The target is the arginine repressor from Actinomycetota, possibly a single domain of it.

Target sequence: MGEWVVEIGVSGNIVMMRTPPGSAHVVASALDRAGLESVLGTVAGDDTVMVVASHTWSGKDLSESLRELSGLEQ

Starting minibinder: HHELRRLRRLLERLPEVGDREAYMYIKFLLGLIRHEIRNNEKRLKKLEKSGGDNEKEKKKIKKKIKKLKKKYQIEMEEAIEEIEEILEAA

Modelled complex:
């Protein structure tokens, strides 16, 4: 969990997640399959997932939720 | 509870057979759904403490929690089946 999400950033309603090289598709696939109302959609590169927050969610709130799940939040 | 213990046992075997991608996918997926359930349960508790007329909102959240718990059960059952297939092929 934490080993697969290295860093999380936010810009407006976009949450950027960093993964180890070659692992972004795993994270994005799980997000898509989960079908969360907070997530409008995802785009994965090789080590980066762009997560677009739904209109009723701020990217900041979504990023905090993802940090908690990923174990990045102390 | 029976299925959860079975899932945990099977899931920890995936790294042993070298399928770390499946291990992380399943853990992350189930974690996401469970986290969403907890978030909605917190929202419901907050609304129950408020004194306002919010019965429509509480009903929507309860329905959402029920749907999420059903999805969690389905995904857990599918994960068990997938892990068993991976382990048998290894």
């Amino acid at each position: 969990m934490g080993e697969w999400v290295v860093e999380i950033g936010v810009s407006g309603n976009i949450v950027m997640m960093r993964t180890p090289p070659g692992s972004a598709h795993v994270v994005a696939s799980a997000l898509d399959r989960a079908g969360l109302e907070s997530v409008l959609g995802t785009v994965a590169g090789d080590d980066t997932v762009m997560v677009v927050a739904s209109h009723t969610w701020s990217g900041k709130d979504l990023s905090e939720s993802l940090r908690e799940l990923s174990g990045l939040e102390q | 509870h029976h299925e959860l213990r079975r899932l945990r046992r099977l899931l920890e075997r995936l790294p042993e057979v070298g399928d770390r991608e499946a291990y992380m996918y399943i853990k992350f997926l189930l974690g996401l759904i469970r986290h969403e359930i907890r978030n909605n349960e917190k929202r419901l508790k907050k609304l129950e403490k408020s004194g306002g007329d919010n019965e429509k909102e509480k009903k929507k959240i309860k329905k959402k929690i029920k749907k999420l718990k059903k999805k969690y059960q389905i995904e857990m059952e599918e994960a068990i089946e997938e892990i068993e297939e991976i382990l048998e092929a290894a």

All structures and binding outcomes here are predictions from a modeled interface, not measurements.

## Candidate 1: Phe28Met, His35Asn

Binder Phe28 rests against target Val27, Ala30, Leu31 and Leu69, while His35 hydrogen-bonds to target Ser65. With both replaced, predicted affinity is about the same, and the baseline stays. Met28 keeps part of the hydrophobic patch and Asn35 still bonds to Ser65, so each plausibly covers the old role.

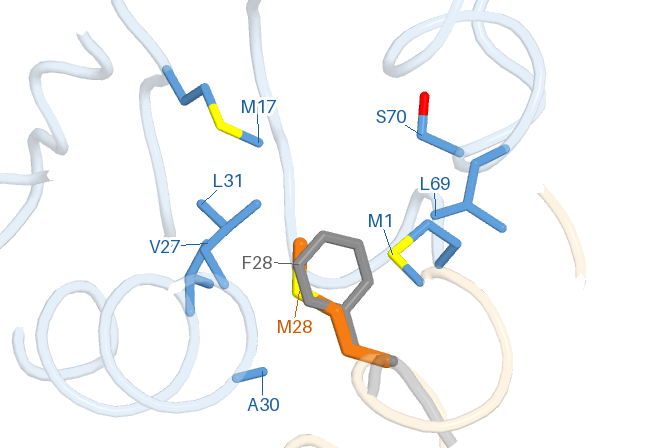
Phe28Met near target Val27, Ala30, Leu31 and Leu69, with the old side chain gray, the new one orange and target residues blue. Only one of the repeated predictions is pictured each time, with dashes for its possible hydrogen bonds; the text counts only contacts that most of the models share.

## Candidate 2: Met24Tyr, Glu75Ala

Binder Met24 touches target Met1 and Trp4, and Glu75 forms a salt bridge with target Arg33. The result is a predicted loss. Tyr24 keeps both neighbors and adds a hydrogen bond to target Glu3, but Ala75 loses touch with the target. The missing charge pair may outweigh the new bond.

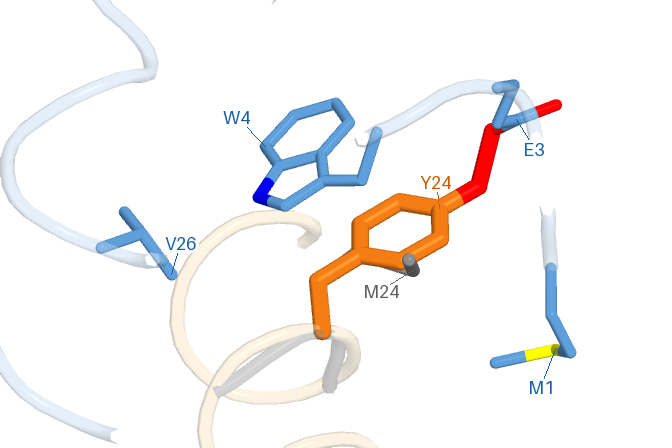
Met24Tyr beside target Met1, Glu3 and Trp4.

## Candidate 3: Leu32Met, Glu75Asp

Binder Leu32 sits among target Ala30, Leu31, Ala34, Leu36 and Leu69, and Glu75 pairs with Arg33. Predicted affinity decreases sharply. Met32 reaches target Leu66 but leaves the alanines. Asp75 keeps its charge yet loses the salt bridge, probably because it is too short.

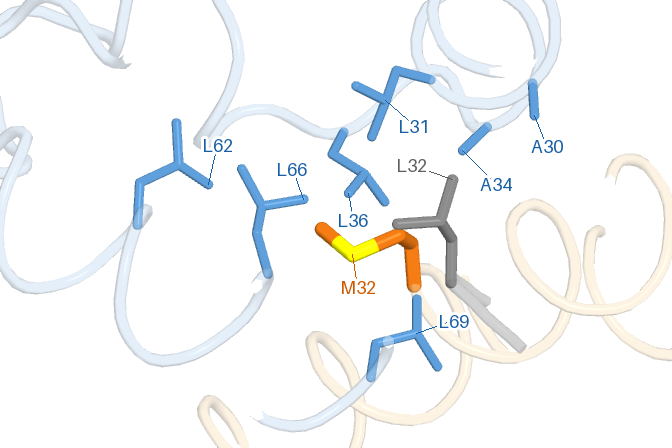
Leu32Met among target Ala30, Leu31, Ala34, Leu36, Leu66 and Leu69.

## Candidate 4: Met24Val, Tyr25Val

Binder Met24 meets target Met1 and Trp4, while Tyr25 covers Val26, Ser29 and Ala30. This candidate is much less likely to bind, by the model. The valines give up target Met1 and Ser29, and binder Glu78 loses its bridge to Arg33. Short, branched side chains may cover this surface poorly, and they also suit helices less well.

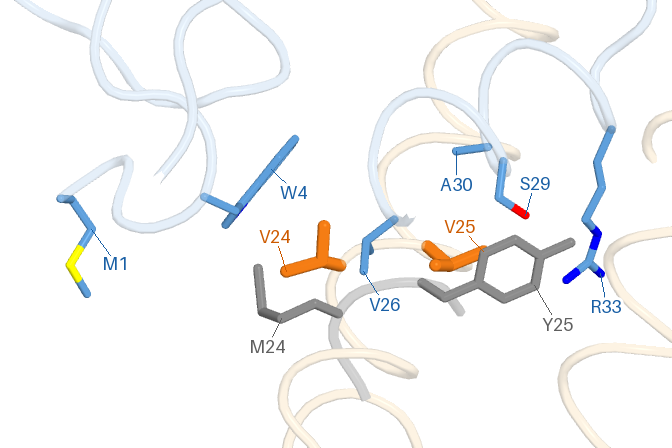
Met24Val and Tyr25Val facing target Trp4, Val26, Ser29 and Ala30.

## Candidate 5: Leu32Lys, Lys42Phe

Binder Leu32 occupies the target's hydrophobic patch around Leu31, whereas Lys42 has no lasting contact. The predicted loss is large, and the model cannot place the binder with confidence. Burying a charge among leucines is a likely cause, though there are no reliable contacts to check.

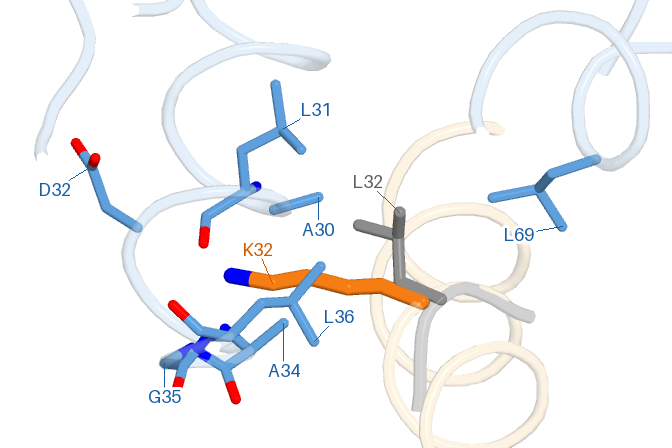
Leu32Lys laid onto the baseline's pose, near target Leu31, Ala34, Leu36 and Leu69.

## Candidate 6: Leu32Glu, Glu36Asp, Asn39Tyr, Glu78Leu

Binder Leu32 and Glu36 both touch target Leu36, Asn39 bonds to Ser65, and Glu78 pairs with Arg33. Together, the substitutions are predicted to destabilize the complex. The binder shifts, with Glu32 bonding to the target's Glu37–Ser38 loop and Asp36 facing the like charge of Glu37. Tyr39 and Leu78 find no partners. Any of these could contribute.

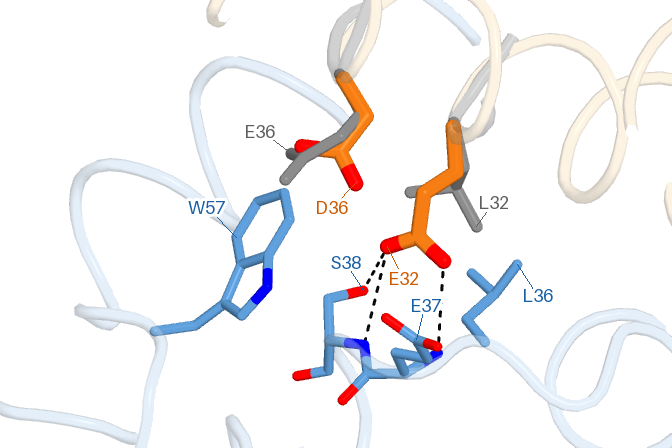
Leu32Glu and Glu36Asp near target Leu36, Glu37 and Ser38, with the old binder laid onto the new pose.

## Candidate 7: Arg20Glu, Ile33Thr

Binder Arg20 only grazes target Trp4, and Ile33 brushes Ala34. Predicted affinity falls steeply. Neither replacement holds a contact, and binder Lys64 and Lys71 lose some packing, but these small differences do not explain so large a drop.

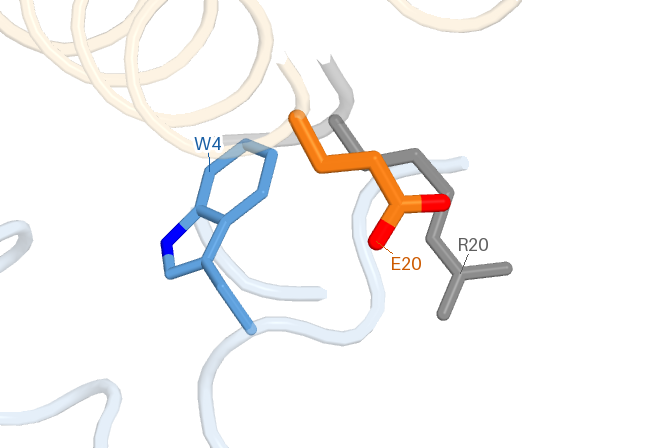
Arg20Glu beside target Trp4.

## Candidate 8: Met24Asn, Glu36Arg

Binder Met24 lies against target Met1 and Trp4, and Glu36 against Leu36. The model predicts a large loss. Arg36 gains a salt bridge to target Glu37 and backbone hydrogen bonds, but binder Leu32 leaves Leu36, and polar Asn24 keeps only Trp4. The new polar contacts may not repay the lost hydrophobic packing.

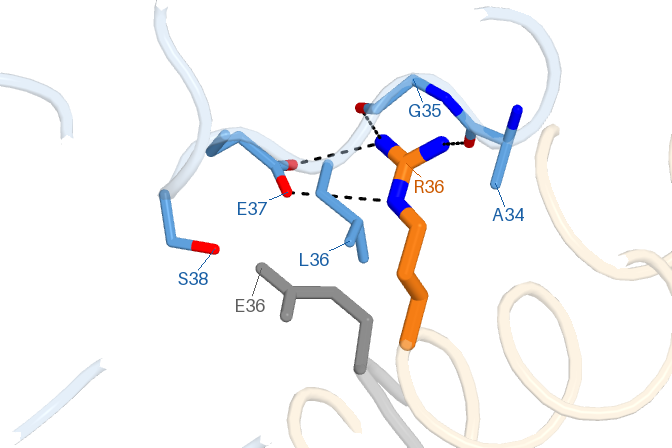
Glu36Arg along the target's Ala34–Ser38 stretch.

## Candidate 9: Gly31Ala, Asn40Phe

Binder Gly31 scarcely reaches target Leu69, and Asn40 has no regular partner. This pair brings a predicted gain and becomes the baseline. Ala31 touches target Met1, Phe40 leans on Glu37, and binder Glu36 now bonds to the Glu37 backbone. Added nonpolar surface may help, as may alanine's stronger preference for a helix.

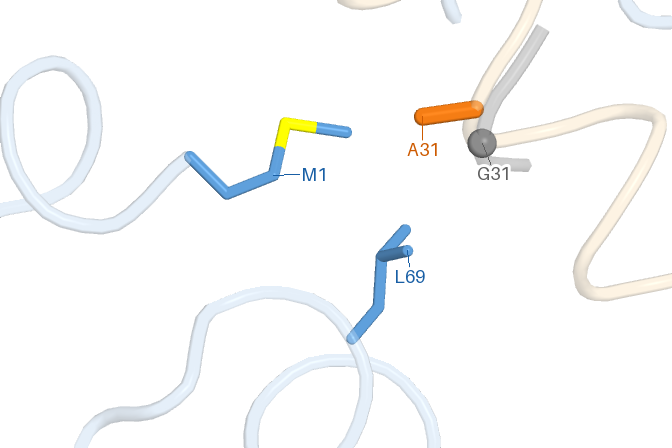
Gly31Ala with target Met1 and Leu69.

## Candidate 10: Glu21Arg, Met24Phe, Lys27Arg, His35Arg

In the new baseline, binder Glu21 bonds to target His25, Met24 touches Trp4 and Val26, Lys27 skims Met1, and His35 bonds to Ser65. Predicted affinity increases, and all four substitutions carry forward.

Phe24 spreads across target Met1, Trp4, Val26 and Val27, with Arg21 also on Trp4 and Arg27 on Met1. Arg35 keeps a bond to Ser65 and pairs with target Glu68. Fuller coverage of the hydrophobic surface is a plausible reason, though no single substitution can take the credit.

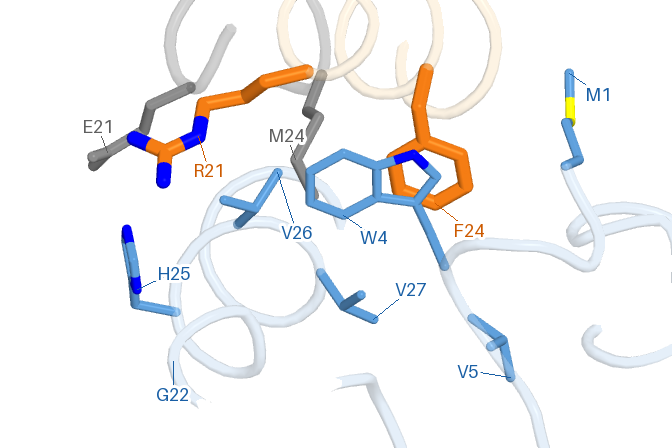
Met24Phe and Glu21Arg near target Met1, Trp4, His25, Val26 and Val27.

## Candidate 11: Phe24Met, Glu36Gln

Binder Phe24 covers the target's Trp4 patch, and Glu36 bonds to the Glu37 backbone. The change is predicted to destabilize the complex badly. Met24 loses target Met1, while Gln36 avoids the like charge of Glu37 but drops the hydrogen bond. Losing the ring, the bond or both could be responsible.

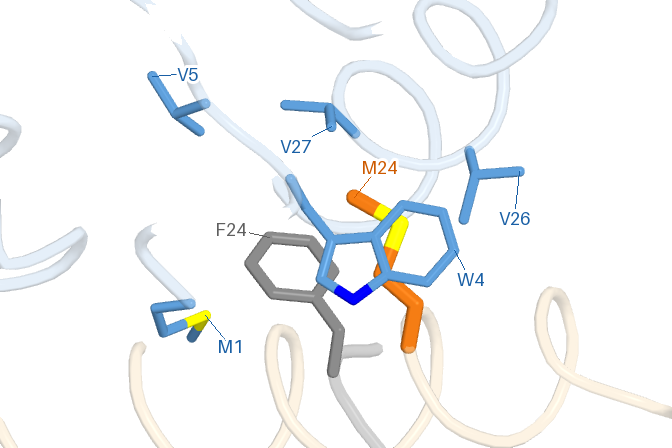
Phe24Met against target Met1, Trp4, Val26 and Val27.

## Candidate 12: Arg21His, Leu68Thr

Binder Arg21 lies on target Trp4 and Val26, while Leu68 has no stable contact. Predicted binding is essentially unchanged, so the baseline stands. His21 keeps the same neighbors and Thr68 stays out of the interface, suggesting that position 21 need not be arginine.

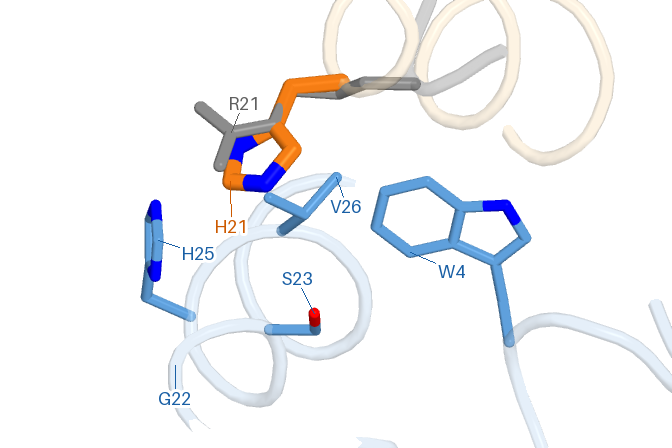
Arg21His next to target Trp4 and Val26.

## Candidate 13: Arg34Lys, Asn39Ile

Binder Arg34 makes no steady contact, and Asn39 just brushes target Trp57. This candidate is more likely to bind, by the model, and takes over as the baseline. Ile39 settles against Trp57, and binder Phe28 extends to target Val27 and Leu66. Since Lys34 remains unengaged, nonpolar packing on the tryptophan is the likelier explanation.

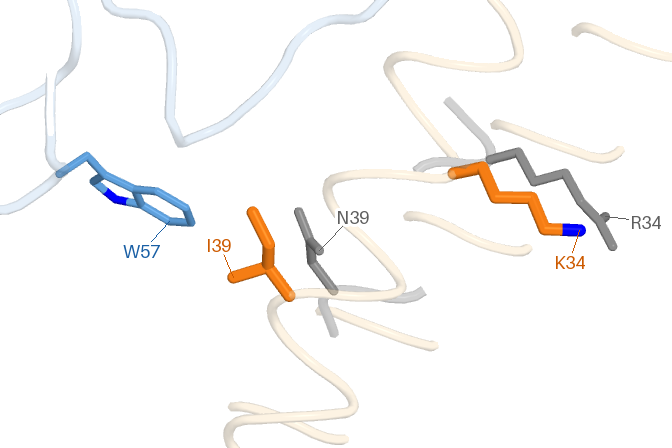
Asn39Ile and Arg34Lys, shown with target Trp57.

## Candidate 14: Arg21His, Arg35Leu, Glu36Gln, Glu78Ala

Binder Arg21 touches target Trp4 and Val26, and Glu78 pairs with Arg33. Arg35 now bonds to target Ser38 and Ser65, and Glu36 to Ser38 and the loop backbone. A large predicted loss follows. His21 keeps its packing, but Ala78 loses the salt bridge, and Leu35 and Gln36 abandon the serines. Those lost polar links probably matter.

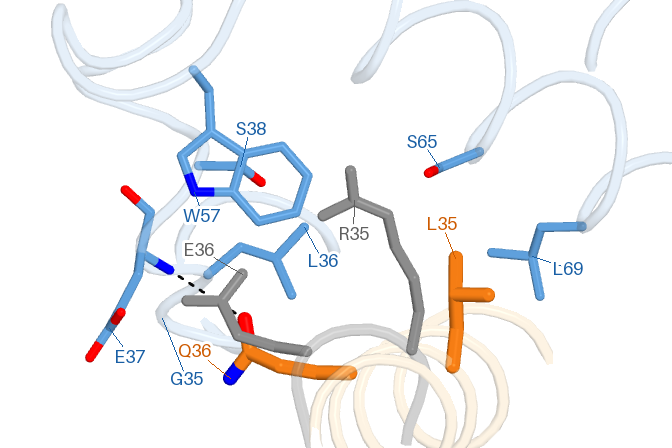
Arg35Leu and Glu36Gln near target Glu37, Ser38, Ser65 and Leu69.

## Candidate 15: Arg35Leu, Glu36Gln

Here only binder Arg35 and Glu36, the partners of target Ser38, change. Predicted affinity again decreases sharply, so this pair is enough without the other two substitutions. Leu35 still touches target Ser65 and Leu69, and Gln36 bonds to the Glu37 backbone, but the serine hydrogen bonds vanish. Packing alone apparently cannot replace them.

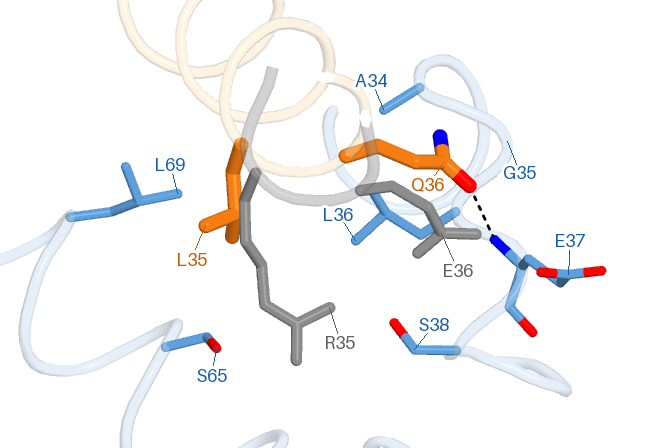
Arg35Leu and Glu36Gln beside target Leu36, Glu37, Ser38 and Ser65.

## Candidate 16: Arg21Val, Phe40Trp

Binder Arg21 rests on target Trp4 and Val26, and Phe40 now meets Trp57. The model rates this candidate less likely to bind. Both replacements keep their partners, so direct contacts explain little. Binder Phe28 and Leu29 lose some packing, which may reflect a subtly poorer fit.

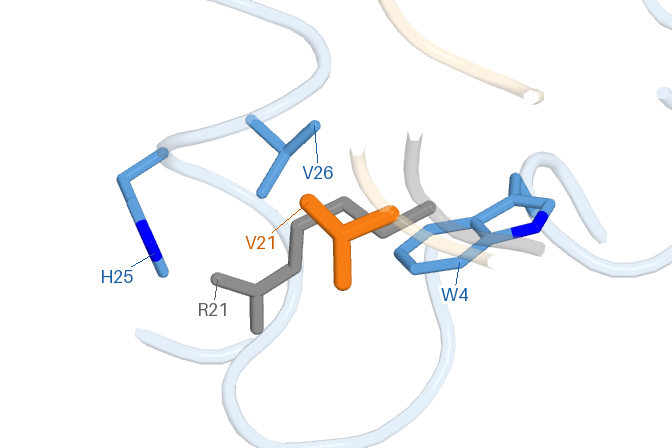
Arg21Val near target Trp4, His25 and Val26.

## Candidate 17: Tyr25Glu, Glu36Gln

Binder Tyr25 covers target Val26, Ser29 and Ala30, while Glu36 grips the Glu37–Ser38 loop. The outcome is a heavy predicted loss. Glu25 gains a bond to target Ser29 and a salt bridge to Arg33, but the aromatic ring is gone and Gln36 makes no loop hydrogen bonds. Every candidate carrying Gln36 fares badly in the model, although it never appears alone.

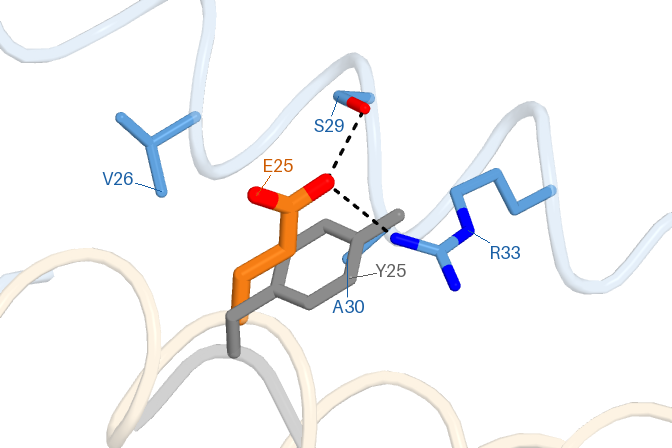
Tyr25Glu facing target Val26, Ser29, Ala30 and Arg33.

## Candidate 18: Arg20Leu, Tyr25Glu, Leu29Glu, Ile39Leu

Binder Arg20 now pairs with target Glu3, Tyr25 and Leu29 flank Ala30, and Ile39 touches Trp57. These substitutions are predicted to destabilize the complex severely. Leu39 keeps Trp57, but Leu20 loses the salt bridge. Glu25 and Glu29 both pair with target Arg33, while binder Phe28 sheds packing. Crowding acids onto a largely nonpolar face may cost more than the bridges return.

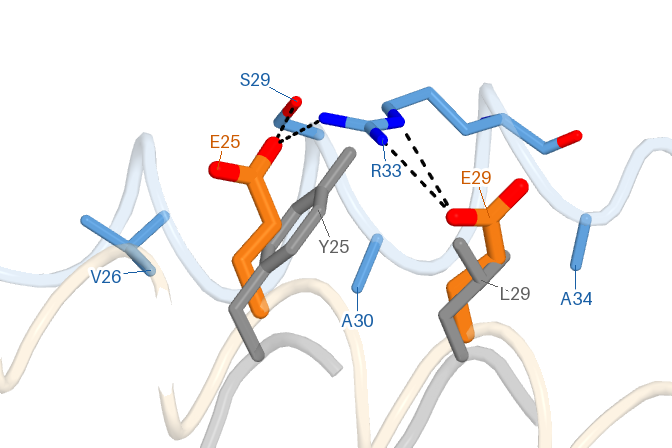
Tyr25Glu and Leu29Glu near target Val26, Ala30, Arg33 and Ala34.

## What the predictions favor

The best design is candidate 13, which also carries the substitutions from candidates 9 and 10. It is a large predicted gain over the start, with a confidently modeled interface.

Final minibinder: HHELRRLRRLLERLPEVGDRRAYFYIRFLLALIKREIRIFEKRLKKLEKSGGDNEKEKKKIKKKIKKLKKKYQIEMEEAIEEIEEILEAA

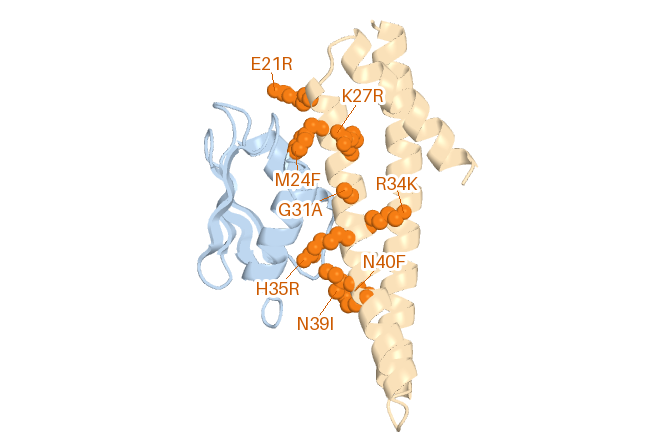
The final complex, with the target pale blue, the binder pale orange and side chains that differ from the start as orange spheres.

The predictions favor a hydrophobic face on the binder's second helix. Aromatic Phe24 and Tyr25 cover the target from Trp4 to Ala30, while Phe28, Leu29, small Ala31 and Leu32 meet the surface around Ala30, Ala34 and Leu69. Nonpolar Ile39 and Phe40 extend that face to target Trp57.

At the edges, the model prefers polar side chains with reach: binder Arg35 and Glu36 for target Ser65 and the Glu37–Ser38 loop, Arg20 for Glu3, and third-helix Glu75 and Glu78 for Arg33.

The patterns to avoid are charges at binder positions 25, 29 and 32, small side chains at 24 and 25, a shorter residue at 75, and removing the hydrogen bonds at 35 and 36. Because substitutions always come in groups, these are trends rather than isolated effects, but extra salt bridges repeatedly fail to rescue predicted affinity when hydrophobic packing is lost.